Target sequence, a putative pre-16S rRNA nuclease from bacteria: MRLLGLDYGTRRIGVAVSDELAITAQSLCVIVRKTTAADLDKIAGIARERGVSAIVIGYPRRLDGTEGVECERVMRFAGCLESRCGLPVIVWDERFTTRDAEALLLEADMSRKKRKKVIDRVAAALILQGYMDSIKDTPTASRTGDEDS
Starting antibody, heavy-chain then light-chain variable domain: VH: DVQLQESGPSLVKPSQTLSLTCSVTGDSISSGAYSWIRKFPGNRLEYMGYVFPSGYPRYNPSLKSRISITRDTSKNQYYLDLNSVTTEDTATYYCANGGLDYWGQGTLVTVSA VL: DIVLTQSPATLSVTPGNSVSLSCRASQSLEDTMHWYQQKSHESPRLLIKFDSTRISGIPSRFSGSGSGTDFTLSINSVETEDFGMYFCQQHAIGKSTFGGGTKLEIK

Predicted structure:
Amino acid sequence: MRLLGLDYGTRRIGVAVSDELAITAQSLCVIVRKTTAADLDKIAGIARERGVSAIVIGYPRRLDGTEGVECERVMRFAGCLESRCGLPVIVWDERFTTRDAEALLLEADMSRKKRKKVIDRVAAALILQGYMDSIKDTPTASRTGDEDS
Amino acid sequence: DVQLQESGPSLVKPSQTLSLTCSVTGDSISSGAYSWIRKFPGNRLEYMGYVFPSGYPRYNPSLKSRISITRDTSKNQYYLDLNSVTTEDTATYYCANGGLDYWGQGTLVTVSA
Amino acid sequence: DIVLTQSPATLSVTPGNSVSLSCRASQSLEDTMHWYQQKSHESPRLLIKFDSTRISGIPSRFSGSGSGTDFTLSINSVETEDFGMYFCQQHAIGKSTFGGGTKLEIK
Repeated sequence: MRLLGLDYGTRRIGVAVSDELAITAQSLCVIVRKTTAADLDKIAGIARERGVSAIVIGYPRRLDGTEGVECERVMRFAGCLESRCGLPVIVWDERFTTRDAEALLLEADMSRKKRKKVIDRVAAALILQGYMDSIKDTPTASRTGDEDS
Repeated sequence: DVQLQESGPSLVKPSQTLSLTCSVTGDSISSGAYSWIRKFPGNRLEYMGYVFPSGYPRYNPSLKSRISITRDTSKNQYYLDLNSVTTEDTATYYCANGGLDYWGQGTLVTVSA
Repeated sequence: DIVLTQSPATLSVTPGNSVSLSCRASQSLEDTMHWYQQKSHESPRLLIKFDSTRISGIPSRFSGSGSGTDFTLSINSVETEDFGMYFCQQHAIGKSTFGGGTKLEIK
């Protein structure tokens, strides 16, 4: 079960991929956005080439938990992506994944500007890893095999 | 050459379950998502939901308590069950693929006493 | 909830003339509007995806334009086979909707 992770931005879409056991996420590429149709075609091509079974997309709630226009854009893009790829798209709240990474970098005594640069480069992998870690911590579903895809 | 065909009853009584089958030929339903859409009298279209090859469904929230979309990949068929119907569920029901570029012919289902 | 408002509800045209059908969204859809035709006693047919991408086999007299909240389907030199209903549509997880439709009829 291989997963694809997406960091959906206004100008760029970060792409990450998991191993076939969905344990570790790695950054794969960045799509410079053009039209939605072209962006979806690129993602569909990557998903087919890598043999993924589902896609995880970051849901960019504000830190206070409220939703803005970017959340609406993600929901539209995810709907179009499901239609184009025929794969389920999992919407994942990315606030807490980014927050945890920032906390670790603060402990390493990094400046705020450096921390943002690191997080921006790996955001899709952080989103995908956060999702994969969350399903490992769901003991009943992951142990019965009835959710194996 | 993908073809979709709806089948099921044309008349259903209020409070019963509306059950429809979509038979797909020319493609495998394991290759993508498949949808149900309905058209009410007065020409309003409503997207009801879809099912992925894995059997995972997504439903229109307005129908979520009443709708079930399932599939049988061995028969290359998928199904709509709509519980507790009323006369307001009278519509032409269509099956379609996830991209909505292939549609069935539609089947009129009337809900009346 | 995203509301798609199509106008006019009915459009009468003499074959050979050109028409434009409007769809307005209650919030920005960027470039993700889709257009369908449905003739009497037929199933809907996808004409245009993502605002302006014509589906293979659709005549070139059909074109789509607009973005954001205002979208237009244009039919150059309407033919008798073009009469019927036209719907706009958007996808979102849990929020997919169609517009109310425009009936194109002979004048």

The binder is an antibody Fv, with each chain numbered sequentially from its first residue. Everything here, structures and outcomes alike, was computed from a model's confidence in the interface; nothing was measured at the bench.

The site on the target is formed mainly by two helical stretches, T36 to L40 and E72 to S83, bordered by the loop G86-L87-P88 and the strand residue V89. It is chemically mixed: R73 and R76 are positively charged, E82 is negatively charged, and A37, L40, M75 and A78 offer greasy surface. In the starting model, the light chain covered the T36 helix and the arginines, while heavy-chain CDR-H2 sat over E82 and the neighboring loop. Each trial below was built on the best design so far, called the baseline.

Trial 1 was light-chain D31→Y, in CDR-L1. The aspartate side chain hydrogen-bonded to T36, both to its backbone and to its side chain. The mutant scored far below the baseline, which stayed in place. The model settled on no trustworthy placement, so there are no new contacts to read. Tyrosine is bulkier and lacks the acid's charge, which probably cost the fit against T36.

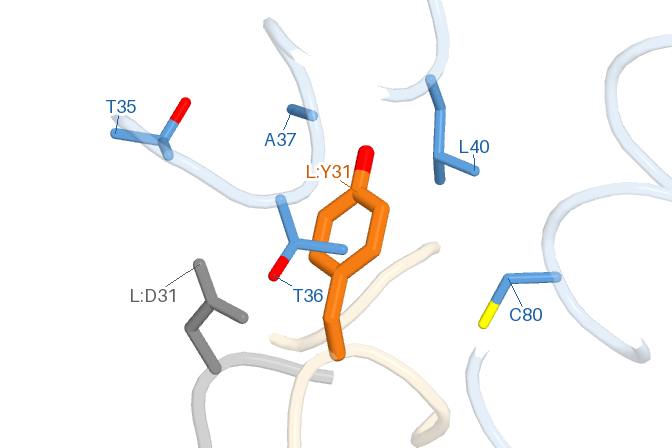
Light-chain D31→Y is shown with the old side chain in gray, the new one in orange and target residues T35, T36, A37, L40 and C80 in blue. Here and below, any dashes link polar atoms that lie close in one sampled model; the text goes by what most predictions agree on, which may be fewer bonds.

Trial 2 moved to CDR-H2 with heavy-chain F52→H. F52 lay against E82, G86, L87 and P88 of the target. By the model, the mutant was far less likely to bind, and the baseline was kept. Again no dependable pose emerged. Histidine keeps an aromatic ring, but a smaller and more polar one, likely a poorer match for L87 and P88.

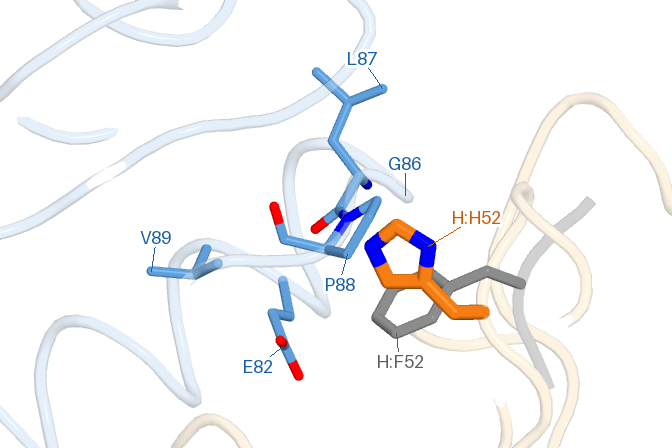
Heavy-chain F52→H is laid onto the earlier design's pose, with target residues E82, G86, L87, P88 and V89.

Trial 3 was light-chain I93→D, in CDR-L3. I93 made a backbone-to-backbone hydrogen bond with M75, and its side chain touched M75, A78, E82 and V89. The modelled interface deteriorated badly, leaving the baseline unchanged and no reliable contacts to describe. A negative charge probably suits neither the greasy M75 and A78 nor the like-charged E82.

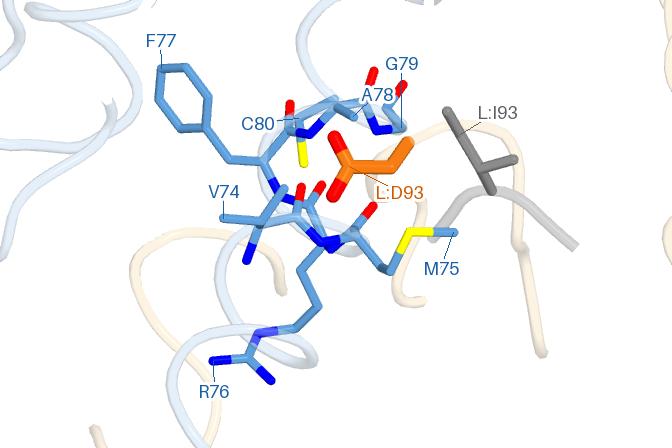
Light-chain I93→D is laid onto the earlier design's pose, with target residues V74, M75, R76, F77, A78, G79 and C80.

Trial 4 returned to the same position with light-chain I93→L, starting from the same isoleucine contacts. This one scored above the baseline and replaced it. L93 kept the backbone pairing with M75 and its contacts with M75, A78 and E82, reaching G79 instead of V89. Elsewhere, heavy-chain Y56 now met P88 and light-chain E30 lay against R76. Leucine is as greasy as isoleucine but differently branched, which may have let it settle better here.

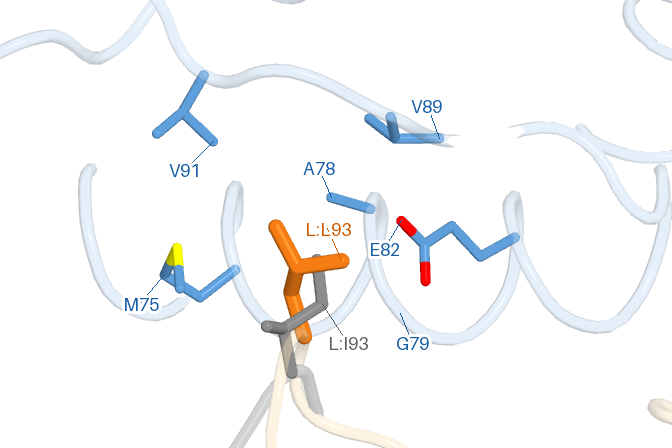
Light-chain I93→L is shown beside target residues M75, A78, G79, E82, V89 and V91.

Trial 5 was heavy-chain R58→Y, in CDR-H2. R58 formed a salt bridge with E82, and its side chain also hydrogen-bonded to the backbone of V89. The mutant fell far below the baseline, which was retained, and the model gave no pose worth interpreting. Tyrosine has no positive charge to pair with E82, the likeliest reason for the drop.

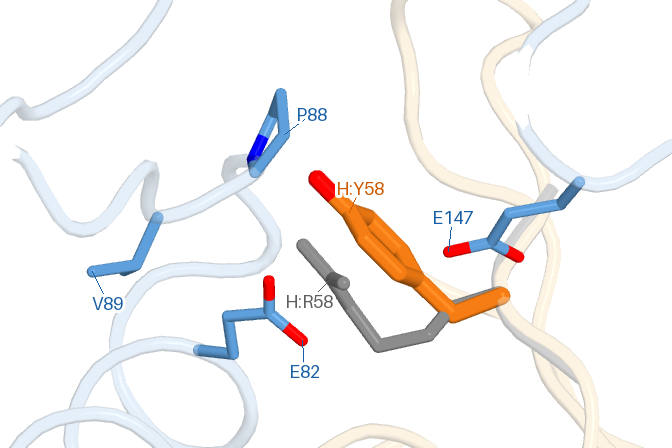
Heavy-chain R58→Y is laid onto the earlier design's pose, with target residues E82, P88, V89 and E147.

Trial 6 was heavy-chain Y56→F, also in CDR-H2, where Y56 touched P88. The score was essentially level with the baseline, so the mutation was not carried forward. F56 still met P88 and added contact with G145. The only thing removed was a hydroxyl that had no listed partner on the target, which fits the flat result.

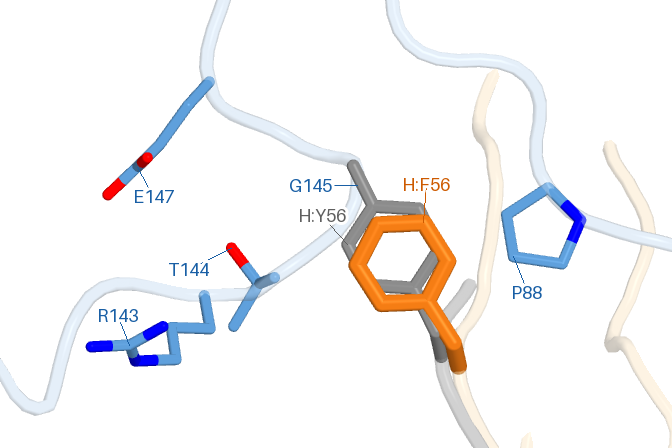
Heavy-chain Y56→F is shown near target residues P88, R143, T144, G145 and E147.

Trial 7 was light-chain H91→Q, in CDR-L3. In the baseline, H91 rested against C80 and S83. With glutamine, the modelled interface improved, and this became the new baseline. Q91 hydrogen-bonded to S83, while heavy-chain Y56 lost its contact with P88. A flexible polar amide plausibly suits the serine better than the histidine ring did.

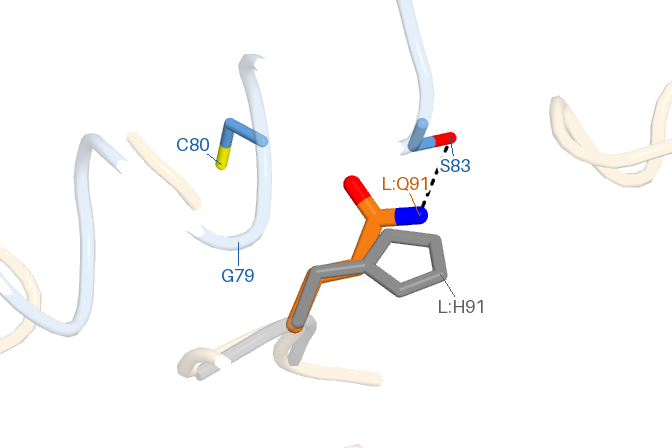
Light-chain H91→Q is shown with target residues G79, C80 and S83.

Trial 8 combined heavy-chain Y56→E + light-chain L93→I, the second restoring the original isoleucine. Y56 had no lasting contact with the target at this stage; L93 held its backbone pairing with M75 and touched M75, A78, G79 and E82. The pair scored about the same as the baseline, which stood. E56 only grazed P88, I93 reproduced the leucine's contacts, and light-chain E30 drew away from R76. The two effects cannot be separated, though neither site lost a major contact.

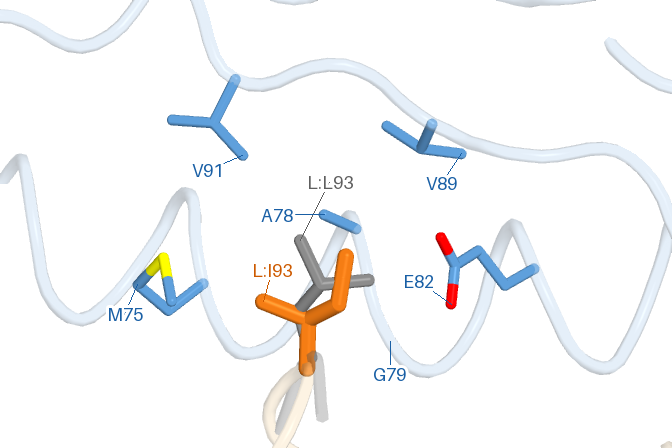
Light-chain L93→I is shown with target residues M75, A78, G79, E82, V89 and V91.

Trial 9 paired heavy-chain G99→R + light-chain L29→E. G99, in CDR-H3, made only slight contact with S83; L29, in CDR-L1, lay against R76 and hydrogen-bonded to it through its own backbone. Together they were far less likely to bind, by the model, and were dropped. R99 came close to the target's R84, an unfavorable pairing of like charges. E29 gained a salt bridge with R73, but neighboring E30 lost its salt bridges with both R73 and R76. Either mutation could be to blame.

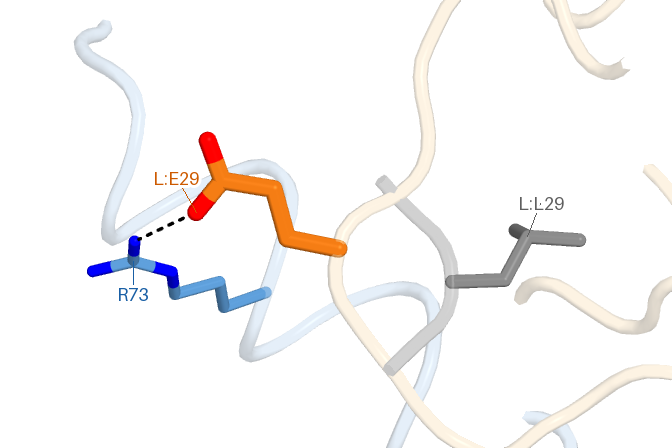
Light-chain L29→E is shown near target residue R73, with the old binder laid onto the new pose.

Trial 10 was light-chain F50→L, in CDR-L2, where F50 covered T36, A37, L40 and C80. The mutant scored far below the baseline, which did not change. No firm placement came out of the model. Leucine is greasy too, but smaller and without the aromatic ring, so it probably fills this patch less well.

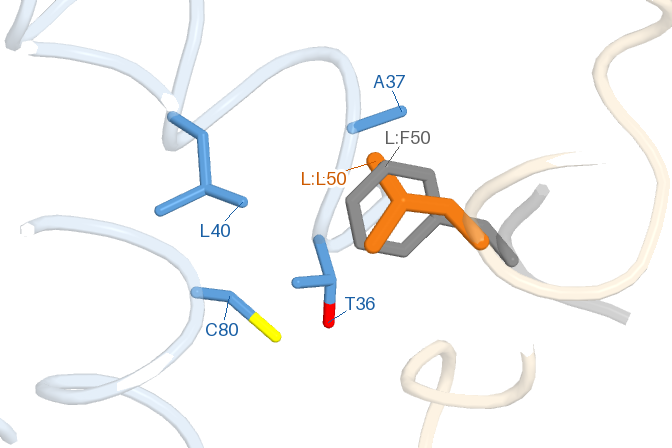
Light-chain F50→L is shown with target residues T36, A37, L40 and C80.

Trial 11 tested the same phenylalanine with light-chain F50→I. This also scored below the baseline, though not as drastically, and was set aside. I50 touched the same four target residues. Around it, light-chain D51 gained a hydrogen bond to T35, while D31 lost its bond to the T36 backbone and T32 its contact with T36. As with leucine, the missing aromatic ring is the probable cause.

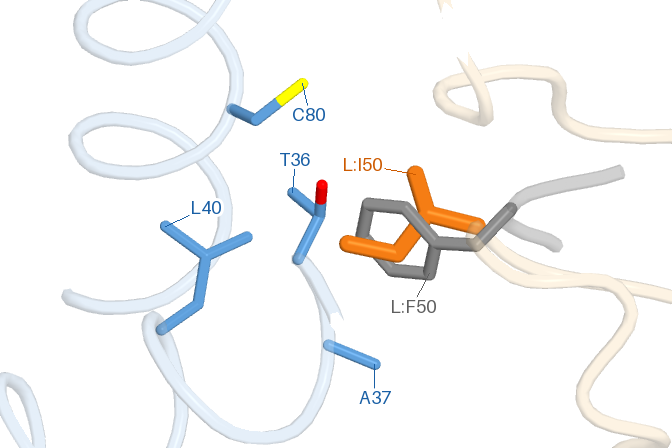
Light-chain F50→I is shown with target residues T36, A37, L40 and C80.

Trial 12 came back to CDR-H2 with heavy-chain R58→G, again replacing the arginine that bridged to E82 and bonded to the V89 backbone. The modelled interface deteriorated severely, and the baseline remained. G58 held no lasting contact with the target. Heavy-chain Y50 lost its packing against E82, light-chain E30 its contact with R76, and L93 its contact with G79. Glycine, like tyrosine before it, cannot supply the positive charge that E82 appears to need.

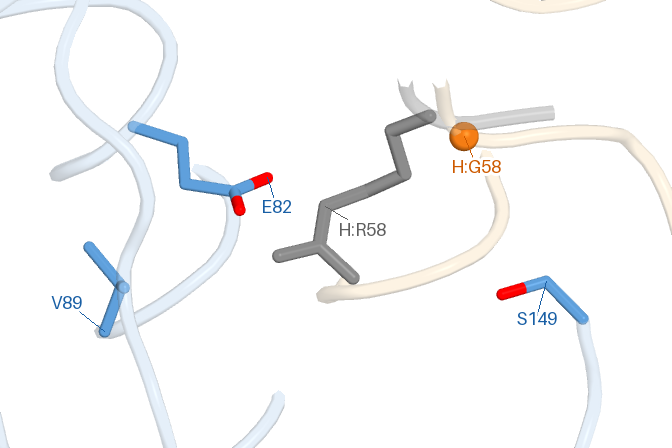
Heavy-chain R58→G is shown with target residues E82, V89 and S149.

Trial 13 joined heavy-chain G98→L + light-chain T53→E. G98, in CDR-H3, hydrogen-bonded to S83 through its own backbone; T53, in CDR-L2, had no lasting contact with the target. The pair scored above the baseline and became the new one. L98 now rested its side chain on S83, in place of the backbone bond, and E53 came only marginally near A37. The added leucine surface may have helped, but the gain belongs to the pair.

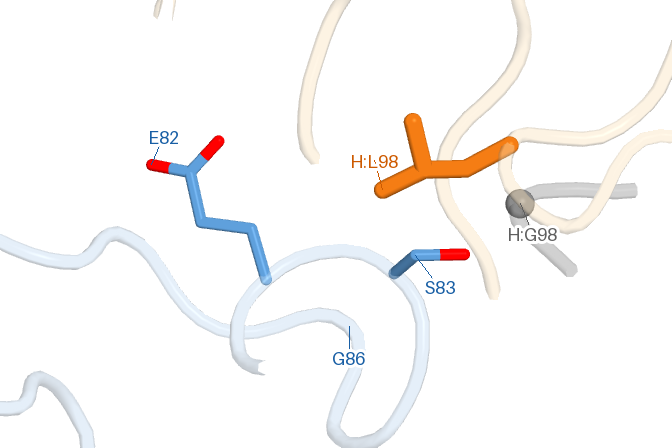
Heavy-chain G98→L is shown with target residues E82, S83 and G86.

Trial 14 paired light-chain L29→V + light-chain D31→E. L29 lay against R76 and bonded to it through its backbone, while D31 hydrogen-bonded to T36. The double mutant was less likely to bind, by the model, and the baseline held. E31 kept all the aspartate's contacts, but V29 lost the backbone bond to R76, and E30 lost its salt bridge there. That points toward the R76 side of the interface without proving which mutation did the harm.

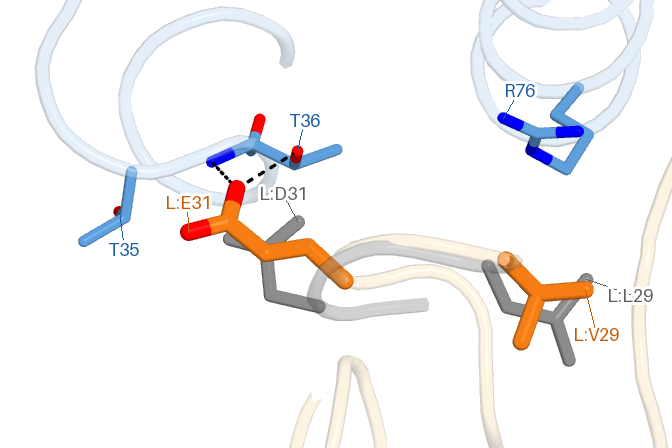
Light-chain L29→V and D31→E are shown with target residues T35, T36 and R76.

Trial 15 combined light-chain S28→A + light-chain F50→E. S28 made a backbone hydrogen bond to R76, and F50 covered T36, A37, L40 and C80. The result was far below the baseline, with no credible pose. A charged side chain is a likely misfit beside A37 and L40, and F50 had already proved sensitive when changed alone, but the contribution of S28→A remains unknown.

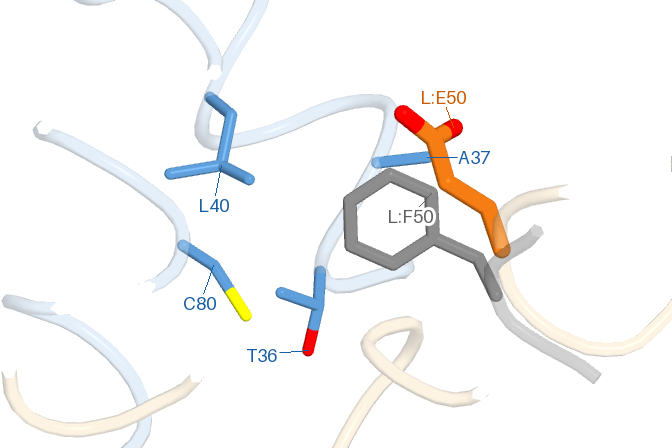
Light-chain F50→E is laid onto the earlier design's pose, with target residues T36, A37, L40 and C80.

The best design was therefore the one from trial 13, carrying heavy-chain G98→L and light-chain T53→E, H91→Q and I93→L. It scored far above the start, with a confidently predicted interface: VH: DVQLQESGPSLVKPSQTLSLTCSVTGDSISSGAYSWIRKFPGNRLEYMGYVFPSGYPRYNPSLKSRISITRDTSKNQYYLDLNSVTTEDTATYYCANLGLDYWGQGTLVTVSA VL: DIVLTQSPATLSVTPGNSVSLSCRASQSLEDTMHWYQQKSHESPRLLIKFDSERISGIPSRFSGSGSGTDFTLSINSVETEDFGMYFCQQQALGKSTFGGGTKLEIK

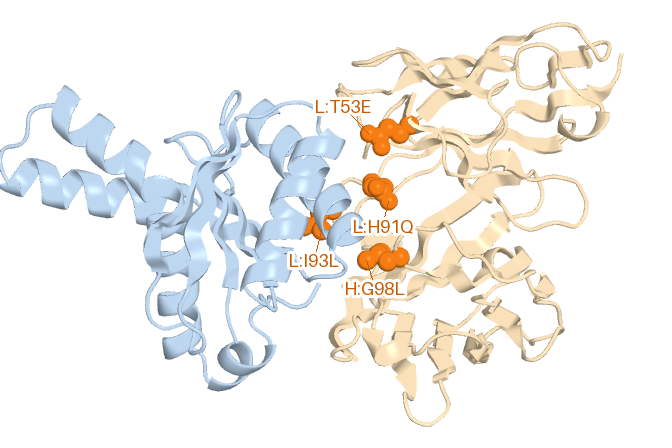
The whole final complex is shown with the target in pale blue, the binder in pale orange and the side chains that differ from the start as orange spheres.

For this target, the predictions favor a few well-matched anchors. Heavy-chain position 58 wants arginine opposite E82, since both tyrosine and glycine failed badly there. Light-chain position 50 wants phenylalanine over T36, A37, L40 and C80; leucine and isoleucine fell short even alone. Heavy-chain F52 suits the G86-L87-P88 loop better than histidine. At light-chain position 93, a greasy, branched side chain fits: leucine beat isoleucine directly, though the return to isoleucine alongside Y56→E came out level, and aspartate fared very poorly.

Near T36, aspartate at light-chain position 31 is favored over tyrosine; glutamate kept its contacts but was tested only with L29→V. Glutamine at light-chain position 91 suits S83. Leucine at heavy-chain position 98 is promising, though its gain was shared with T53→E. Heavy-chain position 56 looks tolerant. Light-chain E30, facing R73 and R76, and heavy-chain Y50, beside E82, were never mutated, so their importance is inferred from contacts alone. The things to avoid are losing the positive charge opposite E82, placing acids against the greasy patches, and, more tentatively, bringing positive charge near R84 or disturbing light-chain L29 beside R76.